# A minibinder against a MarR family regulator

The starting design is a 65-residue minibinder that lays two helices against its target, a DNA-binding MarR family transcriptional regulator from Verrucomicrobiota.

Target: MPTPRKITQKQYETLAAFRFALRQFLRFSEQAAHGAGVTPQQHQALLAIKGFPGRAKVTVGELAERLQIAHHSTVGLVDRLTSEKLVIREACKEDRRQVHVSLTKRGERLLEGLSSSHQEELRRIGPELRDLLEEMAGPKKEK

Starting design: SMKEELDEILYALEKKIDRMVENIKELLDNEDSSEGVAEQLTNAFDDLLETMEEYDRIKAMRDAQ

Co-folded model of the target and the binder:
Amino acid sequence: MPTPRKITQKQYETLAAFRFALRQFLRFSEQAAHGAGVTPQQHQALLAIKGFPGRAKVTVGELAERLQIAHHSTVGLVDRLTSEKLVIREACKEDRRQVHVSLTKRGERLLEGLSSSHQEELRRIGPELRDLLEEMAGPKKEK
Amino acid sequence: SMKEELDEILYALEKKIDRMVENIKELLDNEDSSEGVAEQLTNAFDDLLETMEEYDRIKAMRDAQ
């Protein structure tokens, strides 16, 4: 029967430092999204639309699947993004029950700004994160 | 027993956490793919913390047995 492994005091300290660094980054991310006028979930929706493989627009169903949330929640999210002029909707010619969603120029610029600030913050904390991750891994597998 | 069932869950969570950490290391090594990587890391960090919190909850339940 496998049992949970015991960890050393040093490993406990490393875990705590890593969790703290992650929480600090996530707080930065939330604050950056808020400063840009969007919620973190709206930020993720914009990224999902922009990064959708091979296409510049997606259906609401595809977006819901990518975000792993209910379809009706995705409709509400798209409504809010549309009201903020960050995305646009088009009815699908082939199936009028489907709606295609794509970024506006404003949405793309907002996303580019958020991506730039996140990358800058990762550059700042990246060395510390890498050091902590290496300490957490230790010698291959615990012993 | 309940204790043994909780130990199995903790073991599975430990393995999941190990995989999530390796994914984060790979993303950090490839951060010069600038668009999308920072946001993928943000999601991975959030998912990892959530999983670690689940581990802590199960551990507390196990230790109370």
């Amino acid at each position: 029967m496998p049992t949970p492994r015991k960890i050393t005091q040093k490993q406990y300290e490393t875990l705590a430092a890593f969790r703290f660094a992650l929480r600090q980054f996530l707080r930065f991310s939330e604050q950056a999204a808020h400063g840009a006028g969007v919620t973190p979930q709206q930020h993720q929706a914009l990224l999902a639309i922009k990064g959708f493989p091979g296409r510049a627009k997606v259906t609401v169903g595809e977006l819901a699947e990518r975000l792993q949330i209910a379809h009706h929640s995705t409709v509400g999210l798209v409504d809010r993004l549309t009201s903020e002029k960050l995305v646009i909707r088009e009815a699908c010619k082939e199936d009028r029950r489907q709606v295609h969603v794509s970024l506006t120029k404003r949405g793309e610029r907002l996303l580019e700004g958020l991506s730039s600030s996140h990358q800058e913050e990762l550059r700042r904390i990246g060395p510390e994160l890498r050091d902590l991750l290496e300490e957490m891994a230790g010698p291959k597998k615990e012993k | 027993s309940m204790k043994e069932e909780l130990d199995e869950i903790l073991y599975a969570l430990e393995k999941k956490i190990d995989r999530m950490v390796e994914n984060i290391k790979e993303l950090l090594d490839n951060e010069d793919s600038s668009e999308g990587v920072a946001e993928q890391l943000t999601n991975a960090f959030d998912d990892l913390l959530e999983t670690m919190e689940e581990y802590d909850r199960i551990k507390a339940m196990r230790d109370a047995q």

Binder helix 1 runs from the target's N-terminal loop, M1 to R5, toward target R130 and Q119. Helix 2 covers a hydrophobic patch around target F18, L22 and F25, bordered by R19 and R23. All structures and outcomes here are computed predictions, untested by experiment.

Each mutant is made from, and compared with, the best binder so far, called the incumbent.

## Helix 2 and the hydrophobic patch

Binder L49 rests against target R19, L22 and R23, and binder M52 against target R19. Would a mutant with L49Q and M52Q lose grip?

Prediction: Yes, its grip loosens greatly. No reliable pose emerges, so its contacts are unknown. Polar amides probably suit this patch poorly, though the mutations cannot be judged separately.

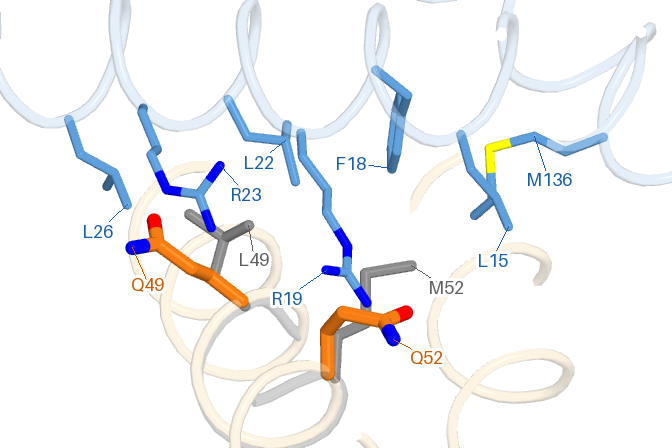
L49Q and M52Q overlaid on the earlier pose, with old side chains gray, new ones orange and target residues, including R19, L22 and R23, blue. These views use one predicted model apiece and draw its polar contacts as dashes; only those that persist from model to model count as bonds in the text.

Binder D46 lies against target L26. Does D46R leave the target more firmly bound?

Prediction: Yes, more firmly, and this mutant becomes the incumbent. Arginine keeps the contact with target L26, while binder F45 loses it. A long aliphatic stem may suit a neighboring leucine better than a short carboxylate does.

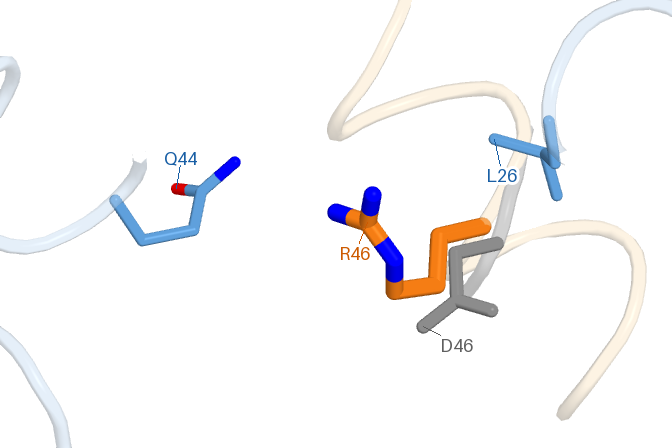
D46R beside target L26 and Q44.

Binder F45 nestles among target L22, F25, L122 and L129. Would F45W disrupt binding?

Prediction: Yes, severely. Tryptophan retains the leucines but loses target F25, and binder L28 loses its backbone hydrogen bond to target R130. The larger ring probably fits the pocket badly.

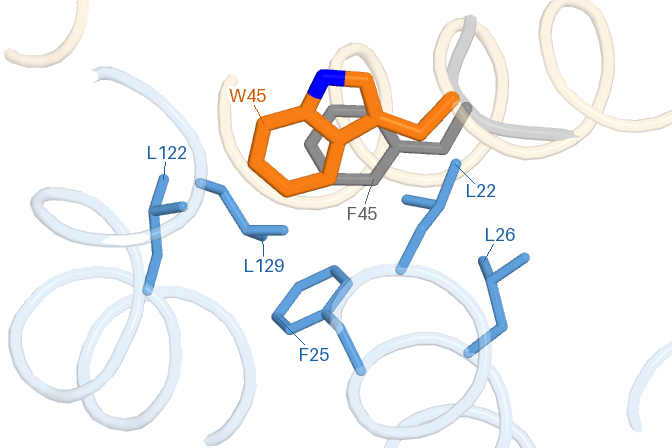
F45W among target L22, F25, L122 and L129.

## Along both helices

Binder E8 touches target M1, and binder E14 forms a salt bridge and backbone hydrogen bond with target R5. Binder N43 hydrogen-bonds to target Q44, and binder R46 meets target L26. Do E8L, E14R, N43E and R46M together damage binding?

Prediction: They do; binding suffers. E43 and M46 still touch their target partners, but L8 and R14 have no lasting contact. Releasing the target's loop is one plausible cause.

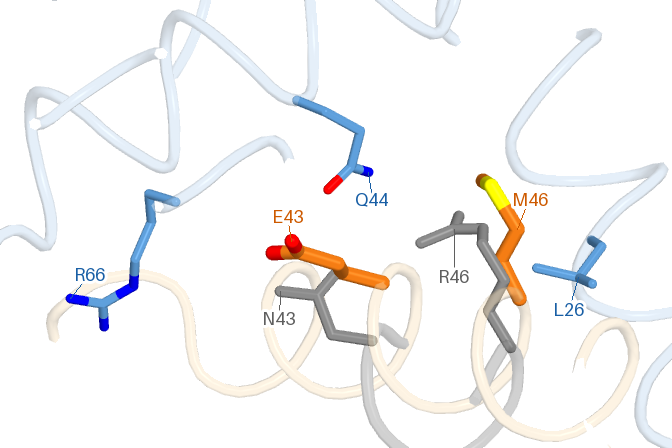
R46M and N43E with target L26, Q44 and R66.

Binder V21 grazes target L133 and M136, while binder D56 pairs with target R19. Should we expect V21L with D56W to improve the binder?

Prediction: No, expect a decline. Leucine settles against target F18, L133 and M136, and tryptophan against target I7 and Y12. The lost salt bridge may outweigh the added packing.

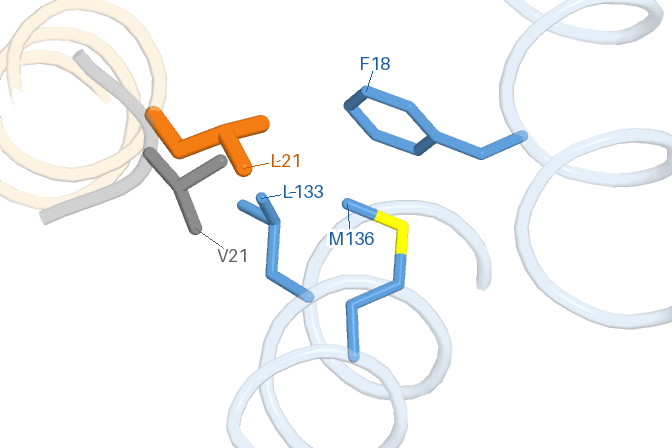
V21L with target F18, L133 and M136.

Binder L28 leans on target R130 and makes a backbone hydrogen bond to it. Would L28A be preferred over the incumbent?

Prediction: No, the incumbent binds better. Alanine only brushes target R130, and binder L49 loses target L22. Leucine's bulk probably helps seat the binder.

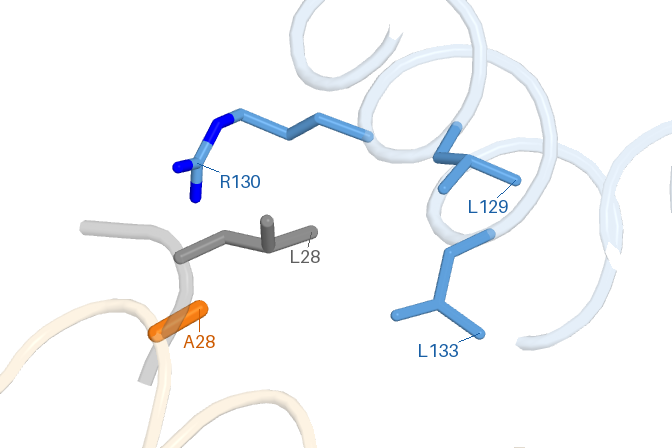
L28A near target L129, R130 and L133.

Binder D7 sits against target P4. Would D7E lose grip?

Prediction: No, its grip stays about the same, and the incumbent stands. Glutamate finds no stable partner, suggesting that the original contact contributes little.

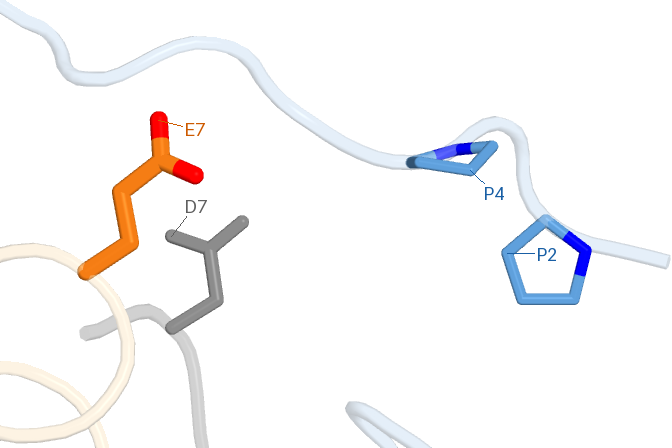
D7E near target P2 and P4.

Binder E22 forms a salt bridge with target K140. Does E22D hold the target more firmly?

Prediction: No, about as firmly, so it is not kept. The bridge disappears, as does that between binder E31 and target R130. Such pairs may be worth little where water competes for them.

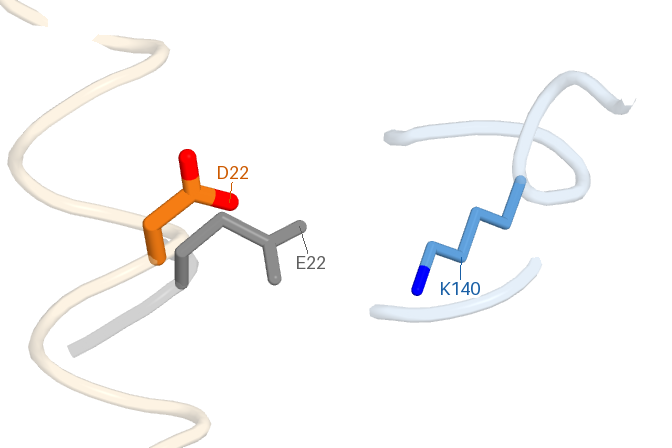
E22D with target K140.

Binder L49 contacts target R19, L22 and R23. Would L49F disrupt binding?

Prediction: Yes, binding weakens. Phenylalanine trades target R19 for L26, while binder R46 loses target L26 and binder A38 loses target H118. The ring may crowd the site and shift helix 2.

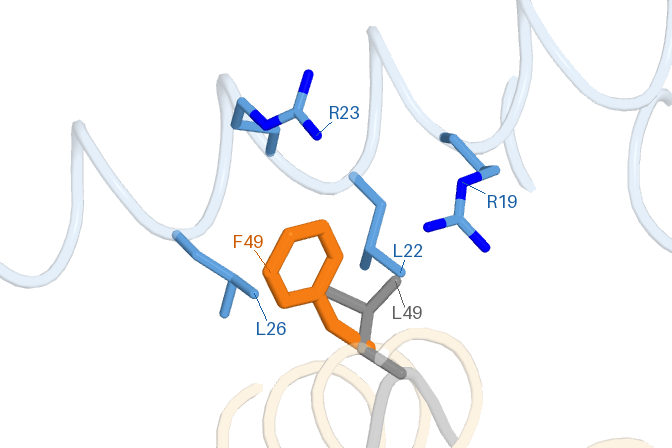
L49F among target R19, L22, R23 and L26.

Binder D18 pairs with target R5. Does D18A damage binding?

Prediction: It doesn't; binding is stable, and the incumbent remains. Alanine loses the salt bridge, while binder D29 gains one with target R130. The original pair seems dispensable or compensated.

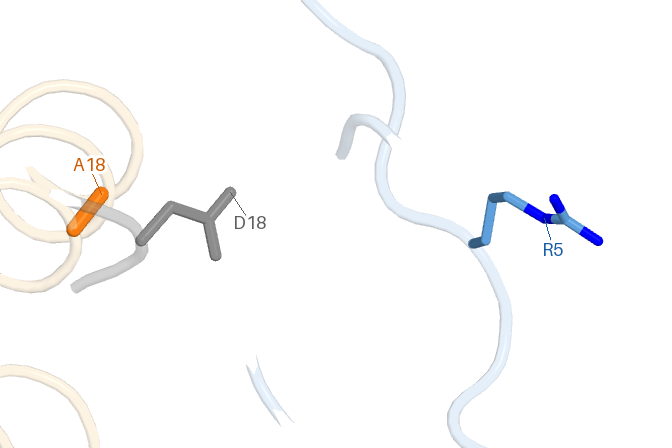
D18A near target R5.

Binder E22, K25, E31 and D56 form salt bridges with target K140, E134, R130 and R19 respectively, and K25 also touches target L133. Should E22D, K25L, E31D and D56G together improve the binder?

Prediction: No, expect a decline. Leucine lies along target R130, L133 and E134, but the other new residues disengage. E22D alone is neutral, which points toward the remaining mutations; glycine, for example, can destabilize a helix.

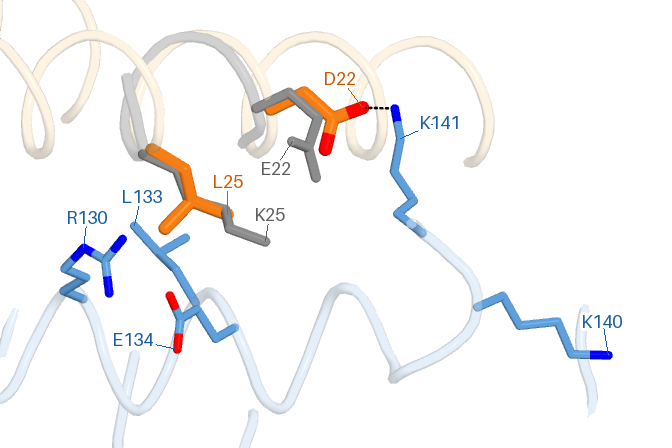
K25L and E22D with target R130, L133, E134 and K140.

## The central pocket and its rim

Binder F45 occupies the pocket of target L22, F25, L122 and L129. Would F45V be preferred over the incumbent?

Prediction: No, the incumbent binds far better. Valine reaches only target L22 and L26. Since tryptophan also fares badly, the pocket appears to need phenylalanine's size and shape as well as its hydrophobicity.

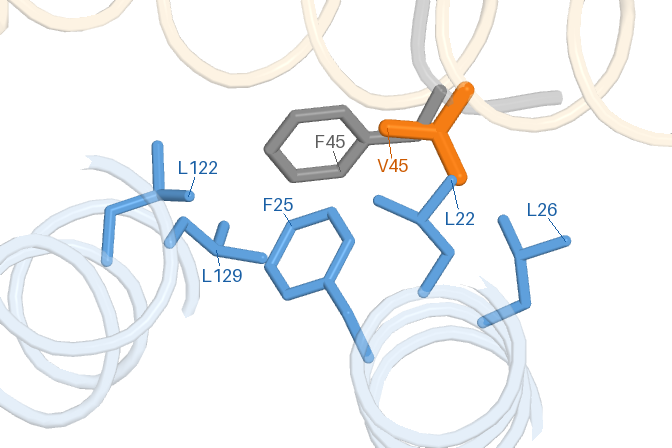
F45V among target L22, F25, L26, L122 and L129.

Binder E31 pairs with target R130, and binder E53 with target R23. Would a mutant with E31L and E53D lose grip?

Prediction: No, its grip tightens, and it becomes the incumbent. Leucine tucks against target Q119, L122 and R123, with a backbone hydrogen bond to Q119. Aspartate bridges both target R19 and R23. Binder D29 and D32 also pair with target R130 and R123 respectively. Either added packing or rearranged charges could explain the gain.

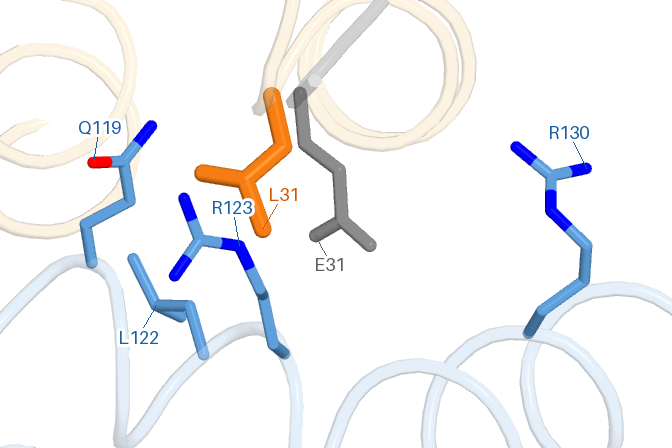
E31L with target Q119, L122, R123 and R130.

## The target's N-terminal loop and helical face

Binder Y11 touches target P2, and binder D32 engages target Q119 and R123. Binder E39 meets target L47 and S115, while binder Y55 skims target P4 and R5. Do Y11I, D32S, E39R and Y55R together bind the target more firmly?

Prediction: No, less firmly. Isoleucine disengages, serine only grazes target Q119, and binder R39 keeps target L47 without the hydrogen bond to S115. Binder R55 approaches target R19, and binder E14 loses loop contacts. Both charge repulsion and lost bonds may contribute.

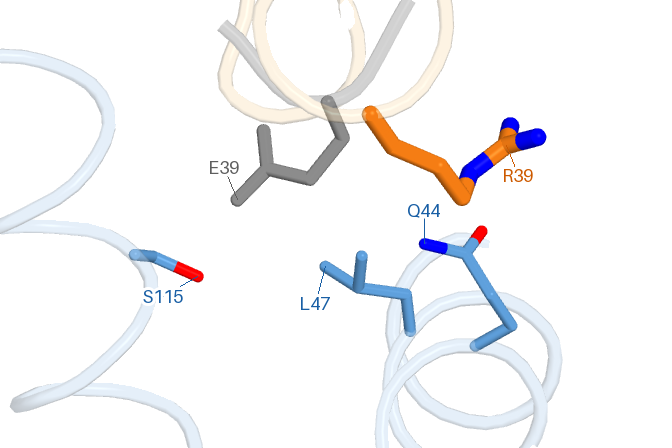
E39R with target Q44, L47 and S115.

Binder L10, T42 and L48 rest on target P4, F25 and F18 respectively, and binder N43 hydrogen-bonds to target Q44. Would combining L10F, T42S, N43D and L48R disrupt binding?

Prediction: Yes, severely. Phenylalanine makes no lasting contact, serine and aspartate make only glancing ones, and binder E14 loses loop contacts. Arginine lies against target F18 and L22, where burying a charge is probably costly, though its effect is not isolated.

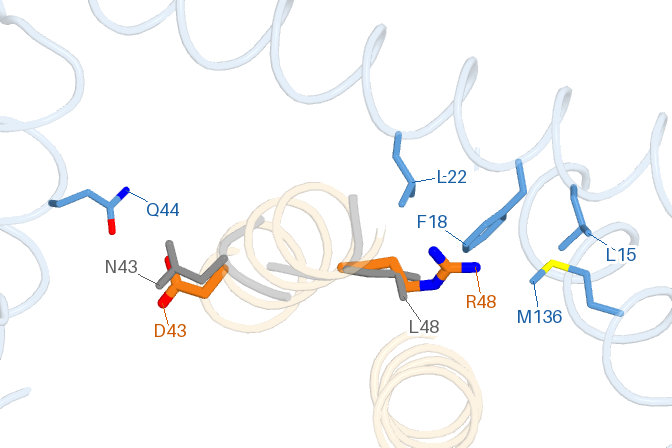
L48R and N43D with target F18, L22 and Q44.

Binder L10, V21 and L28 touch target P4, L133 and L129 respectively, while binder D53 bridges target R19 and R23. Do L10P, V21R, L28A and D53Y together damage binding?

Prediction: They do; binding suffers greatly. Proline disengages, and binder Y11 and E14 lose loop contacts. Arginine meets target L133, M136 and A137, alanine skims target R130, and tyrosine hydrogen-bonds to target R23 without salt bridges. Proline may distort helix 1, adding to the cost seen for L28A alone.

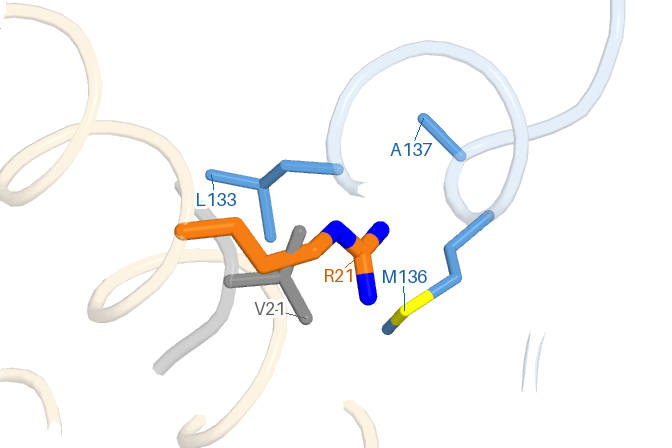
V21R beside target L133, M136 and A137.

Binder L49 sits against target R19, L22 and R23, and binder D56 pairs with target R19. Should L49F with D56F improve the binder?

Prediction: No, expect a steep decline. Binder F49 adds target L26, and binder F56 meets target L15 and R19. However, position 56 loses its salt bridge, and binder D53 loses its bridge to target R23. These losses may compound the penalty of L49F.

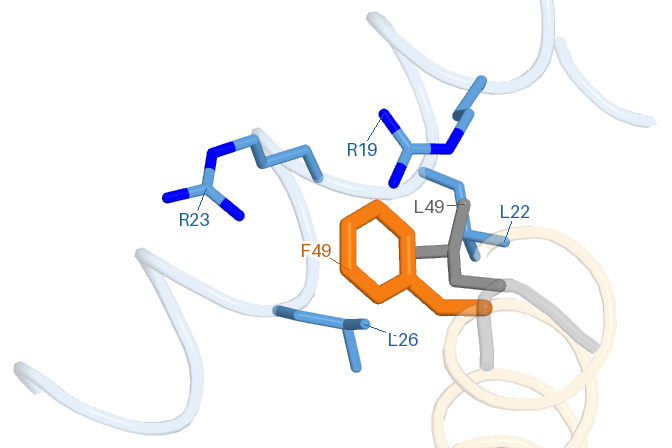
L49F with target R19, L22, R23 and L26.

Binder D7 touches target P4, binder E39 meets target L47 and S115, and binder L48 rests on target F18. Binder R62 has no regular partner. Would a mutant with D7A, E39D, L48M and R62Y be preferred?

Prediction: Yes, it binds better and becomes the incumbent. Alanine touches target M1, aspartate preserves glutamate's contacts, methionine spans target F18 and L22, and tyrosine reaches target P4. Binder N43 loses its hydrogen bond to target Q44. Broader nonpolar contact may explain the gain, but no single mutation can be credited.

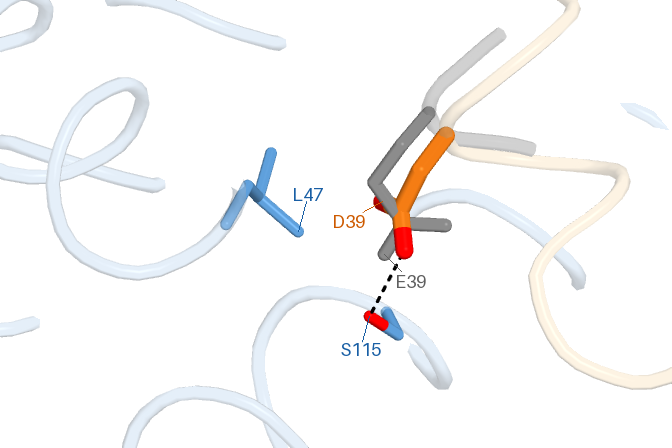
E39D beside target L47 and S115.

Binder N43 now only brushes target Q44. Would N43D lose grip?

Prediction: No, its grip stays about the same, and the incumbent is retained. Aspartate brushes the same residue, although binder L28 loses its contacts with target R130. Position 43 appears peripheral here.

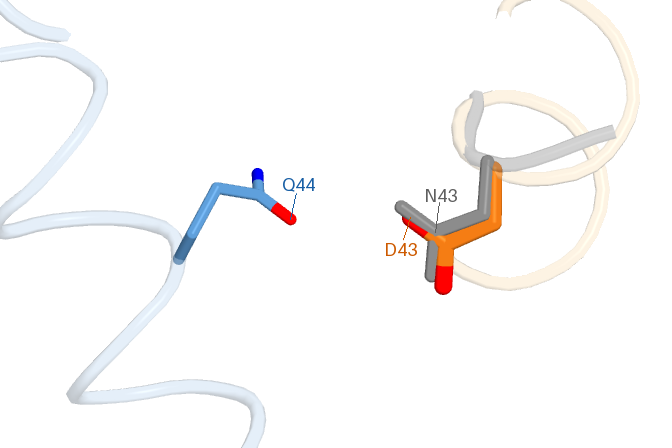
N43D beside target Q44.

## The whole interface

The best design carries D7A, E31L, E39D, D46R, L48M, E53D and R62Y, and is predicted to bind far better than the start.

Final design: SMKEELAEILYALEKKIDRMVENIKELLDNLDSSEGVADQLTNAFRDMLETMDEYDRIKAMYDAQ

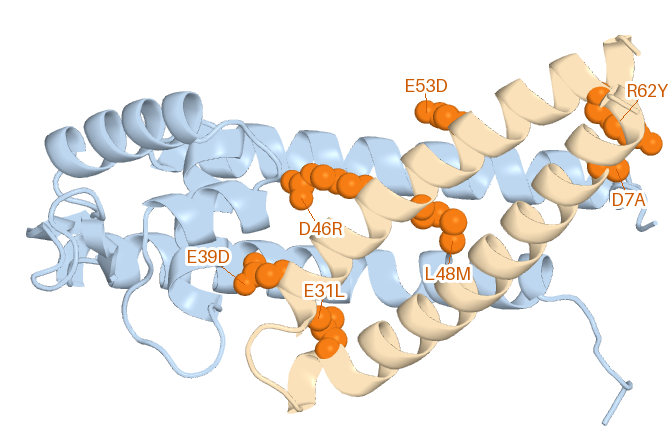
The final complex, with the target pale blue, the binder pale orange and side chains that differ from the start as orange spheres.

The predictions favor a closely fitted hydrophobic center. Single mutations support phenylalanine at binder position 45, leucine at 28 and 49, and arginine over aspartate at 46. Combined mutations suggest, less directly, methionine at 48 and 52 and leucine at 31.

Around that center, the predictions favor acids facing the target's arginines: binder D53 and D56 near target R19 and R23, and binder E14 at target R5. This evidence also comes from combinations. Binder positions 7, 18, 22 and 43 tolerate the single mutations tried.

The predictions argue against resizing binder F45, shortening L28 or placing phenylalanine at 49. More tentatively, they disfavor polar or charged side chains at 48, 49 and 52, proline or glycine within the helices, and trading the acids at 53 and 56 for aromatic bulk.